# Tuning a nanobody against a clostridial MntA antitoxin

The target is an MntA family adenylyltransferase from Clostridia, the antitoxin of a type VII toxin-antitoxin system. The sequence used here may represent a single domain.

Target sequence: YMMNNTEIIKVIHDIFTRDDIDACYIFGSFLTSRFTEQSDIDIAIVGNIELEDRLYIEGILEEKLNRSIDLVNIEELPKNIQLQIVSRNKKIIFKENENTDRYLYELDTWYKEDYPFWLKLQREMGYEVQ

Starting nanobody (VHH): QVQLVESGGGLVQPGGSLRLSCAASGFNFRLYNMNWVRQPPGKGLEWVSDINLFDGSTTYVDSVEGRFTIIRDNDKKMVYLQMTSLKTEDTAVYYCAKDVVYLLPESIKHEGQGTQVTVSS

The site includes a stretch of helix, loop and strand from target Leu83 to Glu96, a helical face from Asp101 to Lys112, and a patch around Ile9 and Leu31. Numbering is sequential along each chain and follows no antibody scheme. All structures and binding effects described here come from computation, not experiment.

Each round mutates the incumbent, the best design so far, and compares the result with it.

## Round 1: L103I

Binder Leu103, in CDR3, rests against target Ile9, Leu31 and Lys90. With isoleucine in its place, predicted binding is essentially unchanged, and the starting design remains the incumbent.

Ile103 keeps only the contact with target Ile9. This suggests that the leucine's other contacts contribute little.

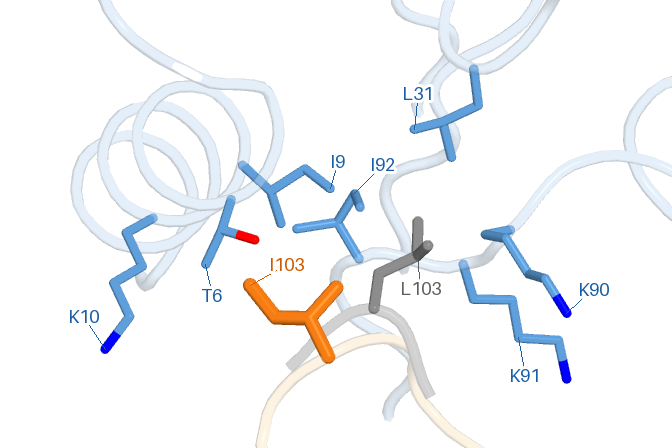
L103I near target Ile9, Leu31 and Lys90, with the old side chain in gray, the new one in orange and target residues in blue. These views use one predicted model apiece and draw its polar contacts as dashes; the text counts only contacts that most of the models share.

## Round 2: R30S

In CDR1, binder Arg30 forms a salt bridge with target Asp108 while lying close to the positive charge of target Lys112. The serine variant ranks about the same and is not kept.

Ser30 makes no lasting contact. An attraction and a repulsion disappear together, and they may roughly cancel.

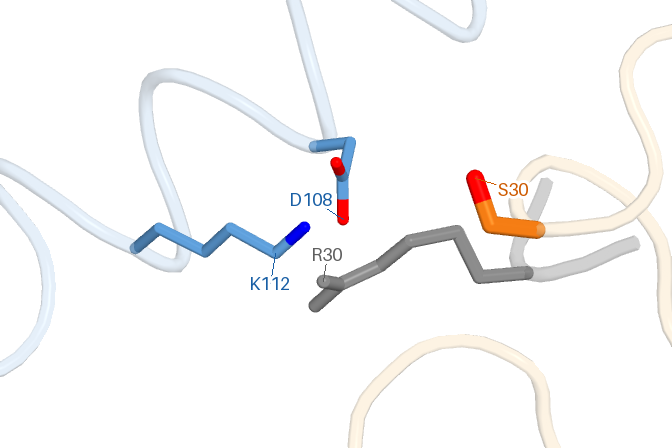
R30S beside target Asp108 and Lys112.

## Round 3: K109Y

Binder Lys109, late in CDR3, has no stable contact with the target. Tyrosine leaves predicted binding about where it was, so the lysine stays.

Tyr109 finds no partner either. A change of chemistry probably matters little when neither side chain engages the target.

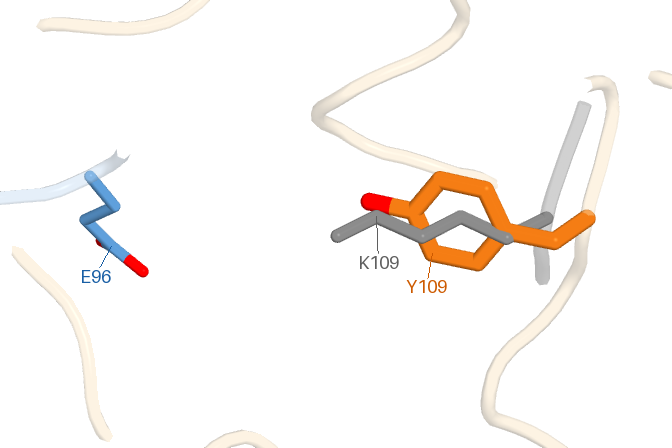
K109Y with target Glu96.

## Round 4: E106I

This mutation replaces binder Glu106, a CDR3 residue that only grazes target Lys10. The result is neither a predicted gain nor a loss, and the incumbent stands.

Ile106 has no persistent target contact. Although glutamate and lysine can attract each other, this pair seems too loosely associated to count for much.

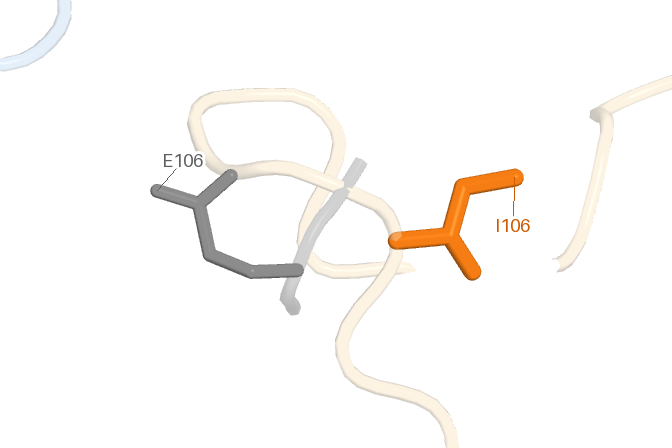
E106I, with the old binder laid onto the new pose and no target residue close enough to draw.

## Round 5: N33A

Binder Asn33, in CDR1, hydrogen-bonds to Asn89 in a target loop. Trimming it to alanine is predicted to improve binding, and N33A enters the incumbent.

Ala33 now packs against target Asn89. Elsewhere, binder Leu31 meets target Leu104, binder Leu53 meets target Val86, and binder Tyr102 meets target Leu31, while binder Leu103 leaves target Lys90. The smaller residue may let all three binding loops settle more favorably. A hydrogen bond is not automatically an asset, since its partners must give up bonds to water to form it.

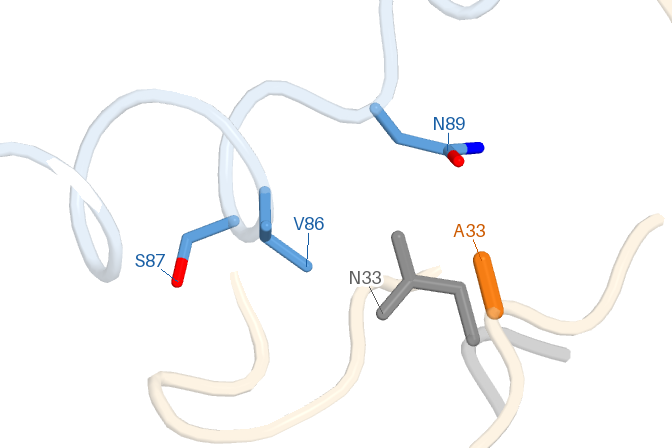
N33A beside target Val86, Ser87 and Asn89.

## Round 6: L103G

Binder Leu103 now touches target Ile9 and Leu31, and glycine removes its side chain altogether. The variant ranks better, making N33A+L103G the incumbent.

Gly103 only skims target Thr6 and Ile9. Binder Arg30 gains packing against target Asp108, as does binder Leu53 against target Asn89, though binder Leu31 loses target Tyr105. Given that isoleucine was neutral earlier, bulk here appears dispensable, and glycine's flexible backbone may help CDR3 adjust.

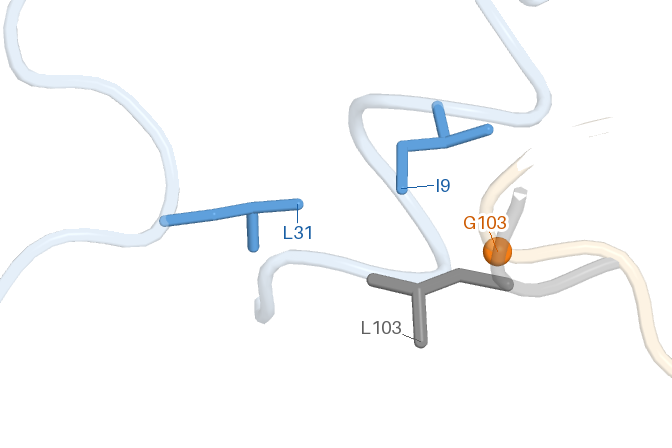
L103G near target Ile9 and Leu31.

## Round 7: L53Y

Binder Leu53, in CDR2, lies against target Val86 and Asn89. Substituting tyrosine brings a large predicted loss, and leucine is retained.

Tyr53 loses both contacts and merely brushes target Leu104 and Asp108. Packing also lapses between binder Arg30 and target Asp108, and between binder Tyr102 and target Ile9. The long, rigid side chain probably cannot fit where leucine sits.

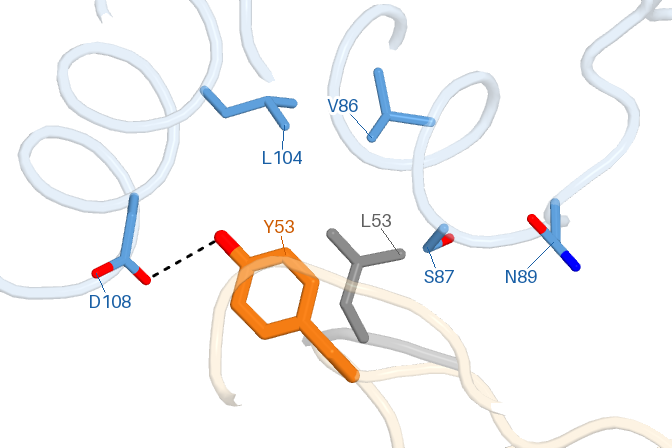
L53Y among target Val86, Asn89, Leu104 and Asp108.

## Round 8: Y32H

In the incumbent, binder Tyr32 of CDR1 leans on target Phe94 and Glu96. Histidine ranks about level with it and is not carried forward.

His32 keeps the Glu96 contact but loses Phe94. Meanwhile, binder Leu31 regains target Tyr105, and binder Asn52 adds a hydrogen bond and packing with target Asn89. These additions may offset the smaller ring's shorter reach.

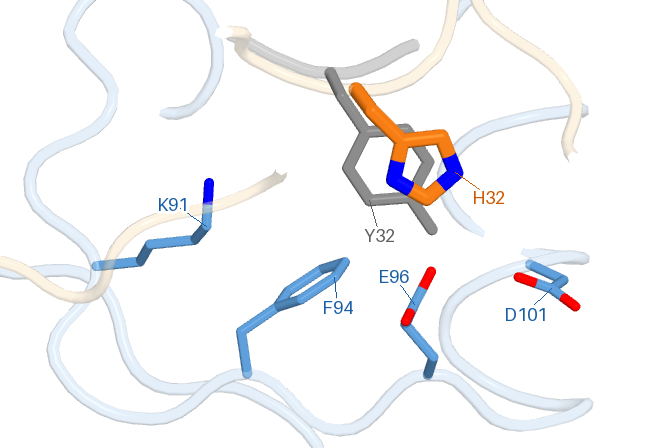
Y32H near target Lys91, Phe94, Glu96 and Asp101.

## Round 9: L53D

Aspartate takes the place of binder Leu53, which contacts target Val86 and Asn89. Predicted binding is sharply reduced, so the incumbent holds.

Asp53 forms no stable target contact. A short, charged side chain is costly to bury beside valine and may favor solvent instead. Together with the tyrosine result, this suggests that both shape and nonpolar character matter here.

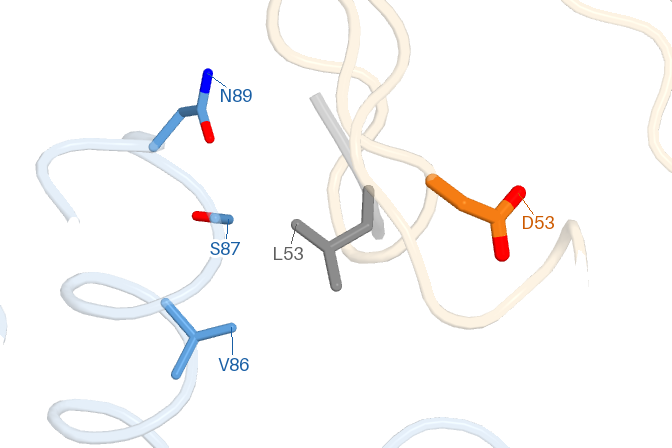
L53D beside target Val86, Ser87 and Asn89.

## Round 10: Y102I

Binder Tyr102, in CDR3, packs against target Ile9, Leu31 and Lys90, and its backbone hydrogen-bonds to that of target Lys91. Isoleucine makes no appreciable difference to predicted binding, and tyrosine stays.

Ile102 preserves the backbone bond and touches target Lys90 and Ile92. The position seems to accept different hydrophobic shapes when that bond and some packing survive.

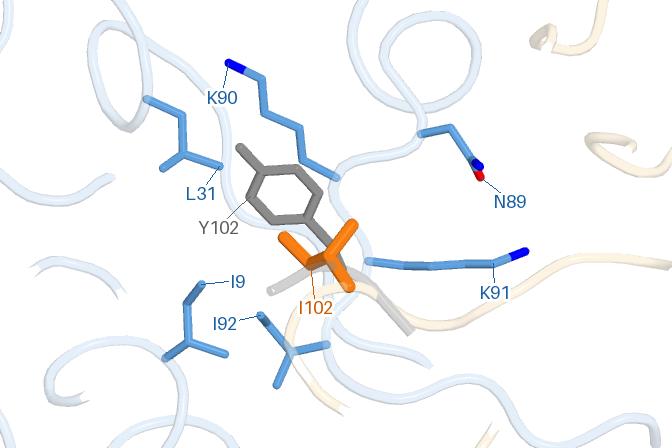
Y102I among target Ile9, Leu31, Lys90, Lys91 and Ile92.

## Round 11: R30Y+Y32F

Two CDR1 residues change together: binder Arg30, which packs and forms a salt bridge with target Asp108, and binder Tyr32, which touches target Phe94 and Glu96. The pair ranks worse and is set aside.

Tyr30 still contacts Asp108, without the salt bridge, and Phe32 keeps both packing partners. Binder Leu53 loses target Asn89. The cost could come from a ring at position 30, the missing hydroxyl at 32, or both. Losing the salt bridge is a doubtful explanation on its own, because R30S was neutral in the starting design.

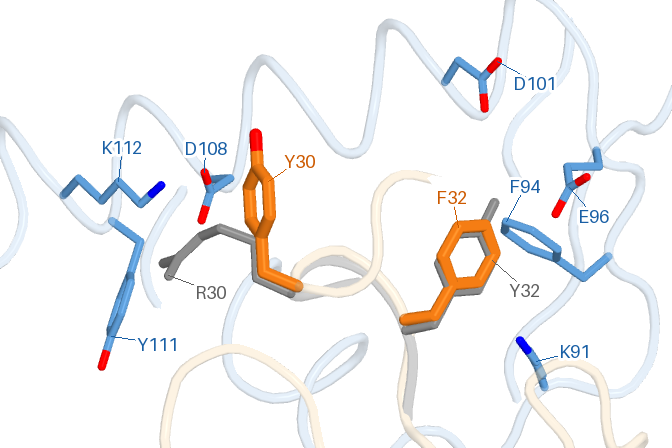
R30Y+Y32F with target Phe94, Glu96, Asp108 and Lys112.

## Round 12: A33Q

Binder Ala33 by now makes only glancing contact with target Asn89. Lengthening it to glutamine is predicted to impair binding, so alanine remains.

Gln33 scarcely reaches target Lys91. Binder Tyr32 gains a hydrogen bond to target Asp101 and binder Leu31 meets target Tyr105, but the packing acquired in round 6 is lost. Alanine has outranked both asparagine and glutamine, which suggests that small size suits this position.

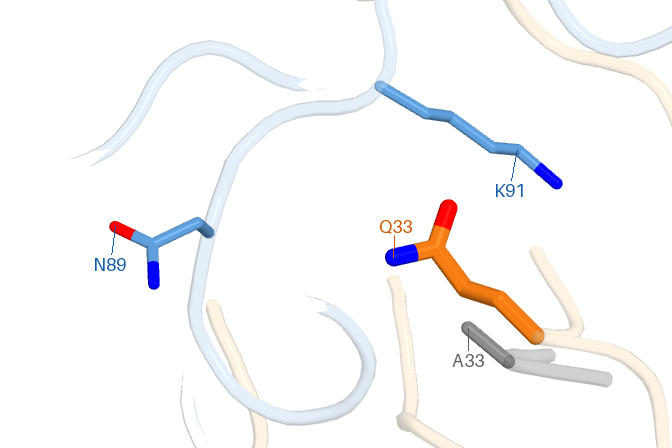
A33Q near target Asn89 and Lys91.

## Round 13: Y32D

Here aspartate replaces the ring of binder Tyr32, which rests on target Phe94 and Glu96. The outcome is a predicted loss, and the mutation is dropped.

Asp32 makes a salt bridge with target Lys91, but it gives up the packing and sits near negatively charged target Glu96. Histidine kept part of that packing without adding a negative charge, which may explain why it was tolerated. A new salt bridge has to be weighed against its surroundings.

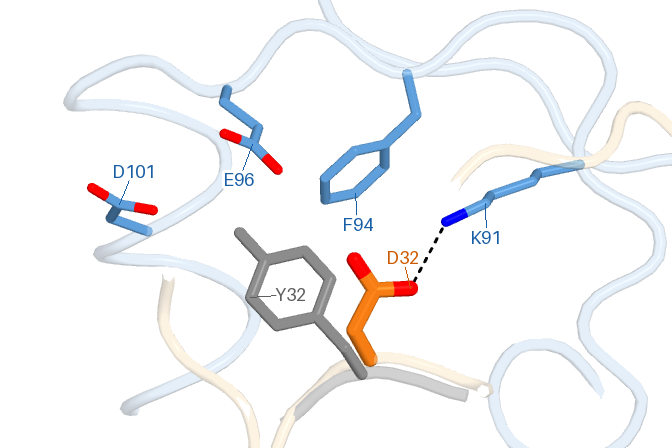
Y32D among target Lys91, Phe94, Glu96 and Asp101.

## Round 14: N52H+L53E

In CDR2, binder Asn52 packs against target Ser87 and hydrogen-bonds to its backbone, while binder Leu53 touches target Val86 and Asn89. Mutating both reduces predicted binding, and neither change is kept.

His52 preserves the Ser87 interactions. Glu53 still touches Val86 and bonds to Ser87 through its own backbone, but loses Asn89. Charge at position 53 is a plausible culprit in light of L53D, although this round cannot separate the two mutations.

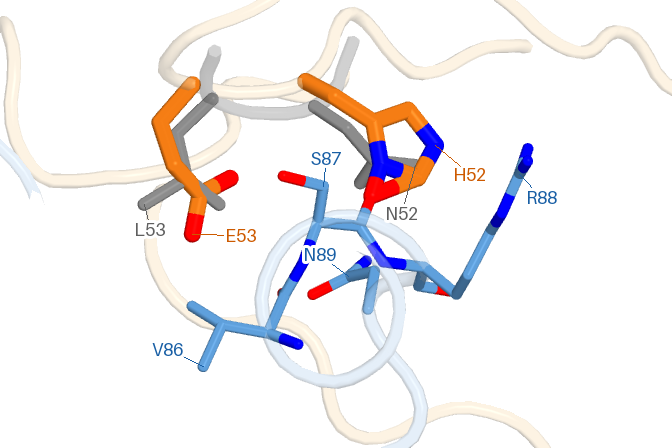
N52H+L53E beside target Val86, Ser87, Arg88 and Asn89.

## Round 15: L53F+Y102A

This pair alters binder Leu53, next to target Val86 and Asn89, and binder Tyr102, which touches target Ile9, Leu31 and Lys90 and shares a backbone bond with target Lys91. It ranks worse, leaving the incumbent in place.

Both new residues make only faint contacts, and the backbone bond to Lys91 disappears. Binder Asn52 also loses its bond to target Ser87, though binder Ser57 gains one to target Arg88. A poorly fitting ring at 53, too little bulk at 102, or both could be responsible.

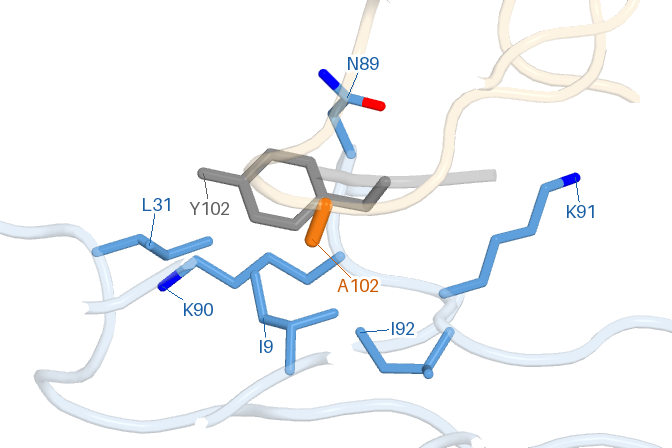
The Y102A mutation near target Ile9, Leu31, Lys90, Lys91 and Ile92.

## Round 16: N52S+V100K

Binder Asn52 packs against target Ser87 and bonds to its backbone, while binder Val100, in CDR3, only brushes target Lys91. Changing them to serine and lysine yields a large predicted gain, and both mutations join the incumbent.

Ser52 keeps the hydrogen bond with a smaller side chain, and Lys100 makes just marginal contact with target Asn89 and Lys91. Nearby, binder Asp99 gains a hydrogen bond to target Asn89 and binder Val101 packs against target Lys91. Binder Leu31 also recovers target Tyr105, while some packing on target Ile9 and Asp108 is lost.

The binder may sit more snugly along the target's central loop. However, the contacts do not clearly explain so large an effect, and neither mutation can be credited alone.

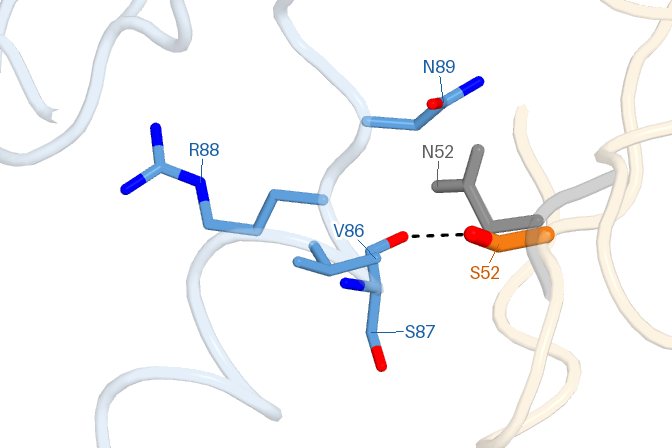
The N52S mutation beside target Val86, Ser87, Arg88 and Asn89.

## The resulting design

The best design carries N33A+N52S+V100K+L103G. It ranks far better than the start, and its interface is predicted with confidence.

Final sequence: QVQLVESGGGLVQPGGSLRLSCAASGFNFRLYAMNWVRQPPGKGLEWVSDISLFDGSTTYVDSVEGRFTIIRDNDKKMVYLQMTSLKTEDTAVYYCAKDKVYGLPESIKHEGQGTQVTVSS

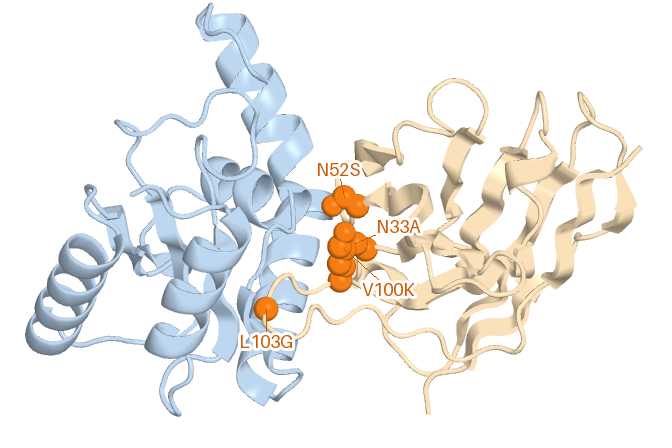
The whole final complex, with the target in pale blue, the binder in pale orange and side chains that differ from the start as orange spheres.

## What the predictions favor

The modelled interface relies on hydrophobic packing against the target's helices. Binder Phe54 lies against target Leu83, Val86, Leu107, Asp108 and Tyr111, and binder Leu31 against target Leu104, Tyr105 and Asp108. Salt bridges join binder Lys98 to target Glu96 and binder Asp99 to target Lys91. These binder positions are never varied, so their importance is inferred from contacts alone.

Among the binder positions tested, the clearest preference is for leucine at 53, beside target Val86. The predictions also favor a small residue at 33, glycine at 103, a ring such as tyrosine or histidine at 32, and Ser52 together with Lys100. Position 102 accepts tyrosine or isoleucine, both of which keep the backbone bond to target Lys91. Single mutations at 30, 106 and 109 make little difference.

The predictions argue against aromatic or acidic residues at binder position 53, aspartate at 32 and amide side chains at 33. Against this target, they caution against pursuing an individual hydrogen bond or salt bridge at the expense of the surrounding fit.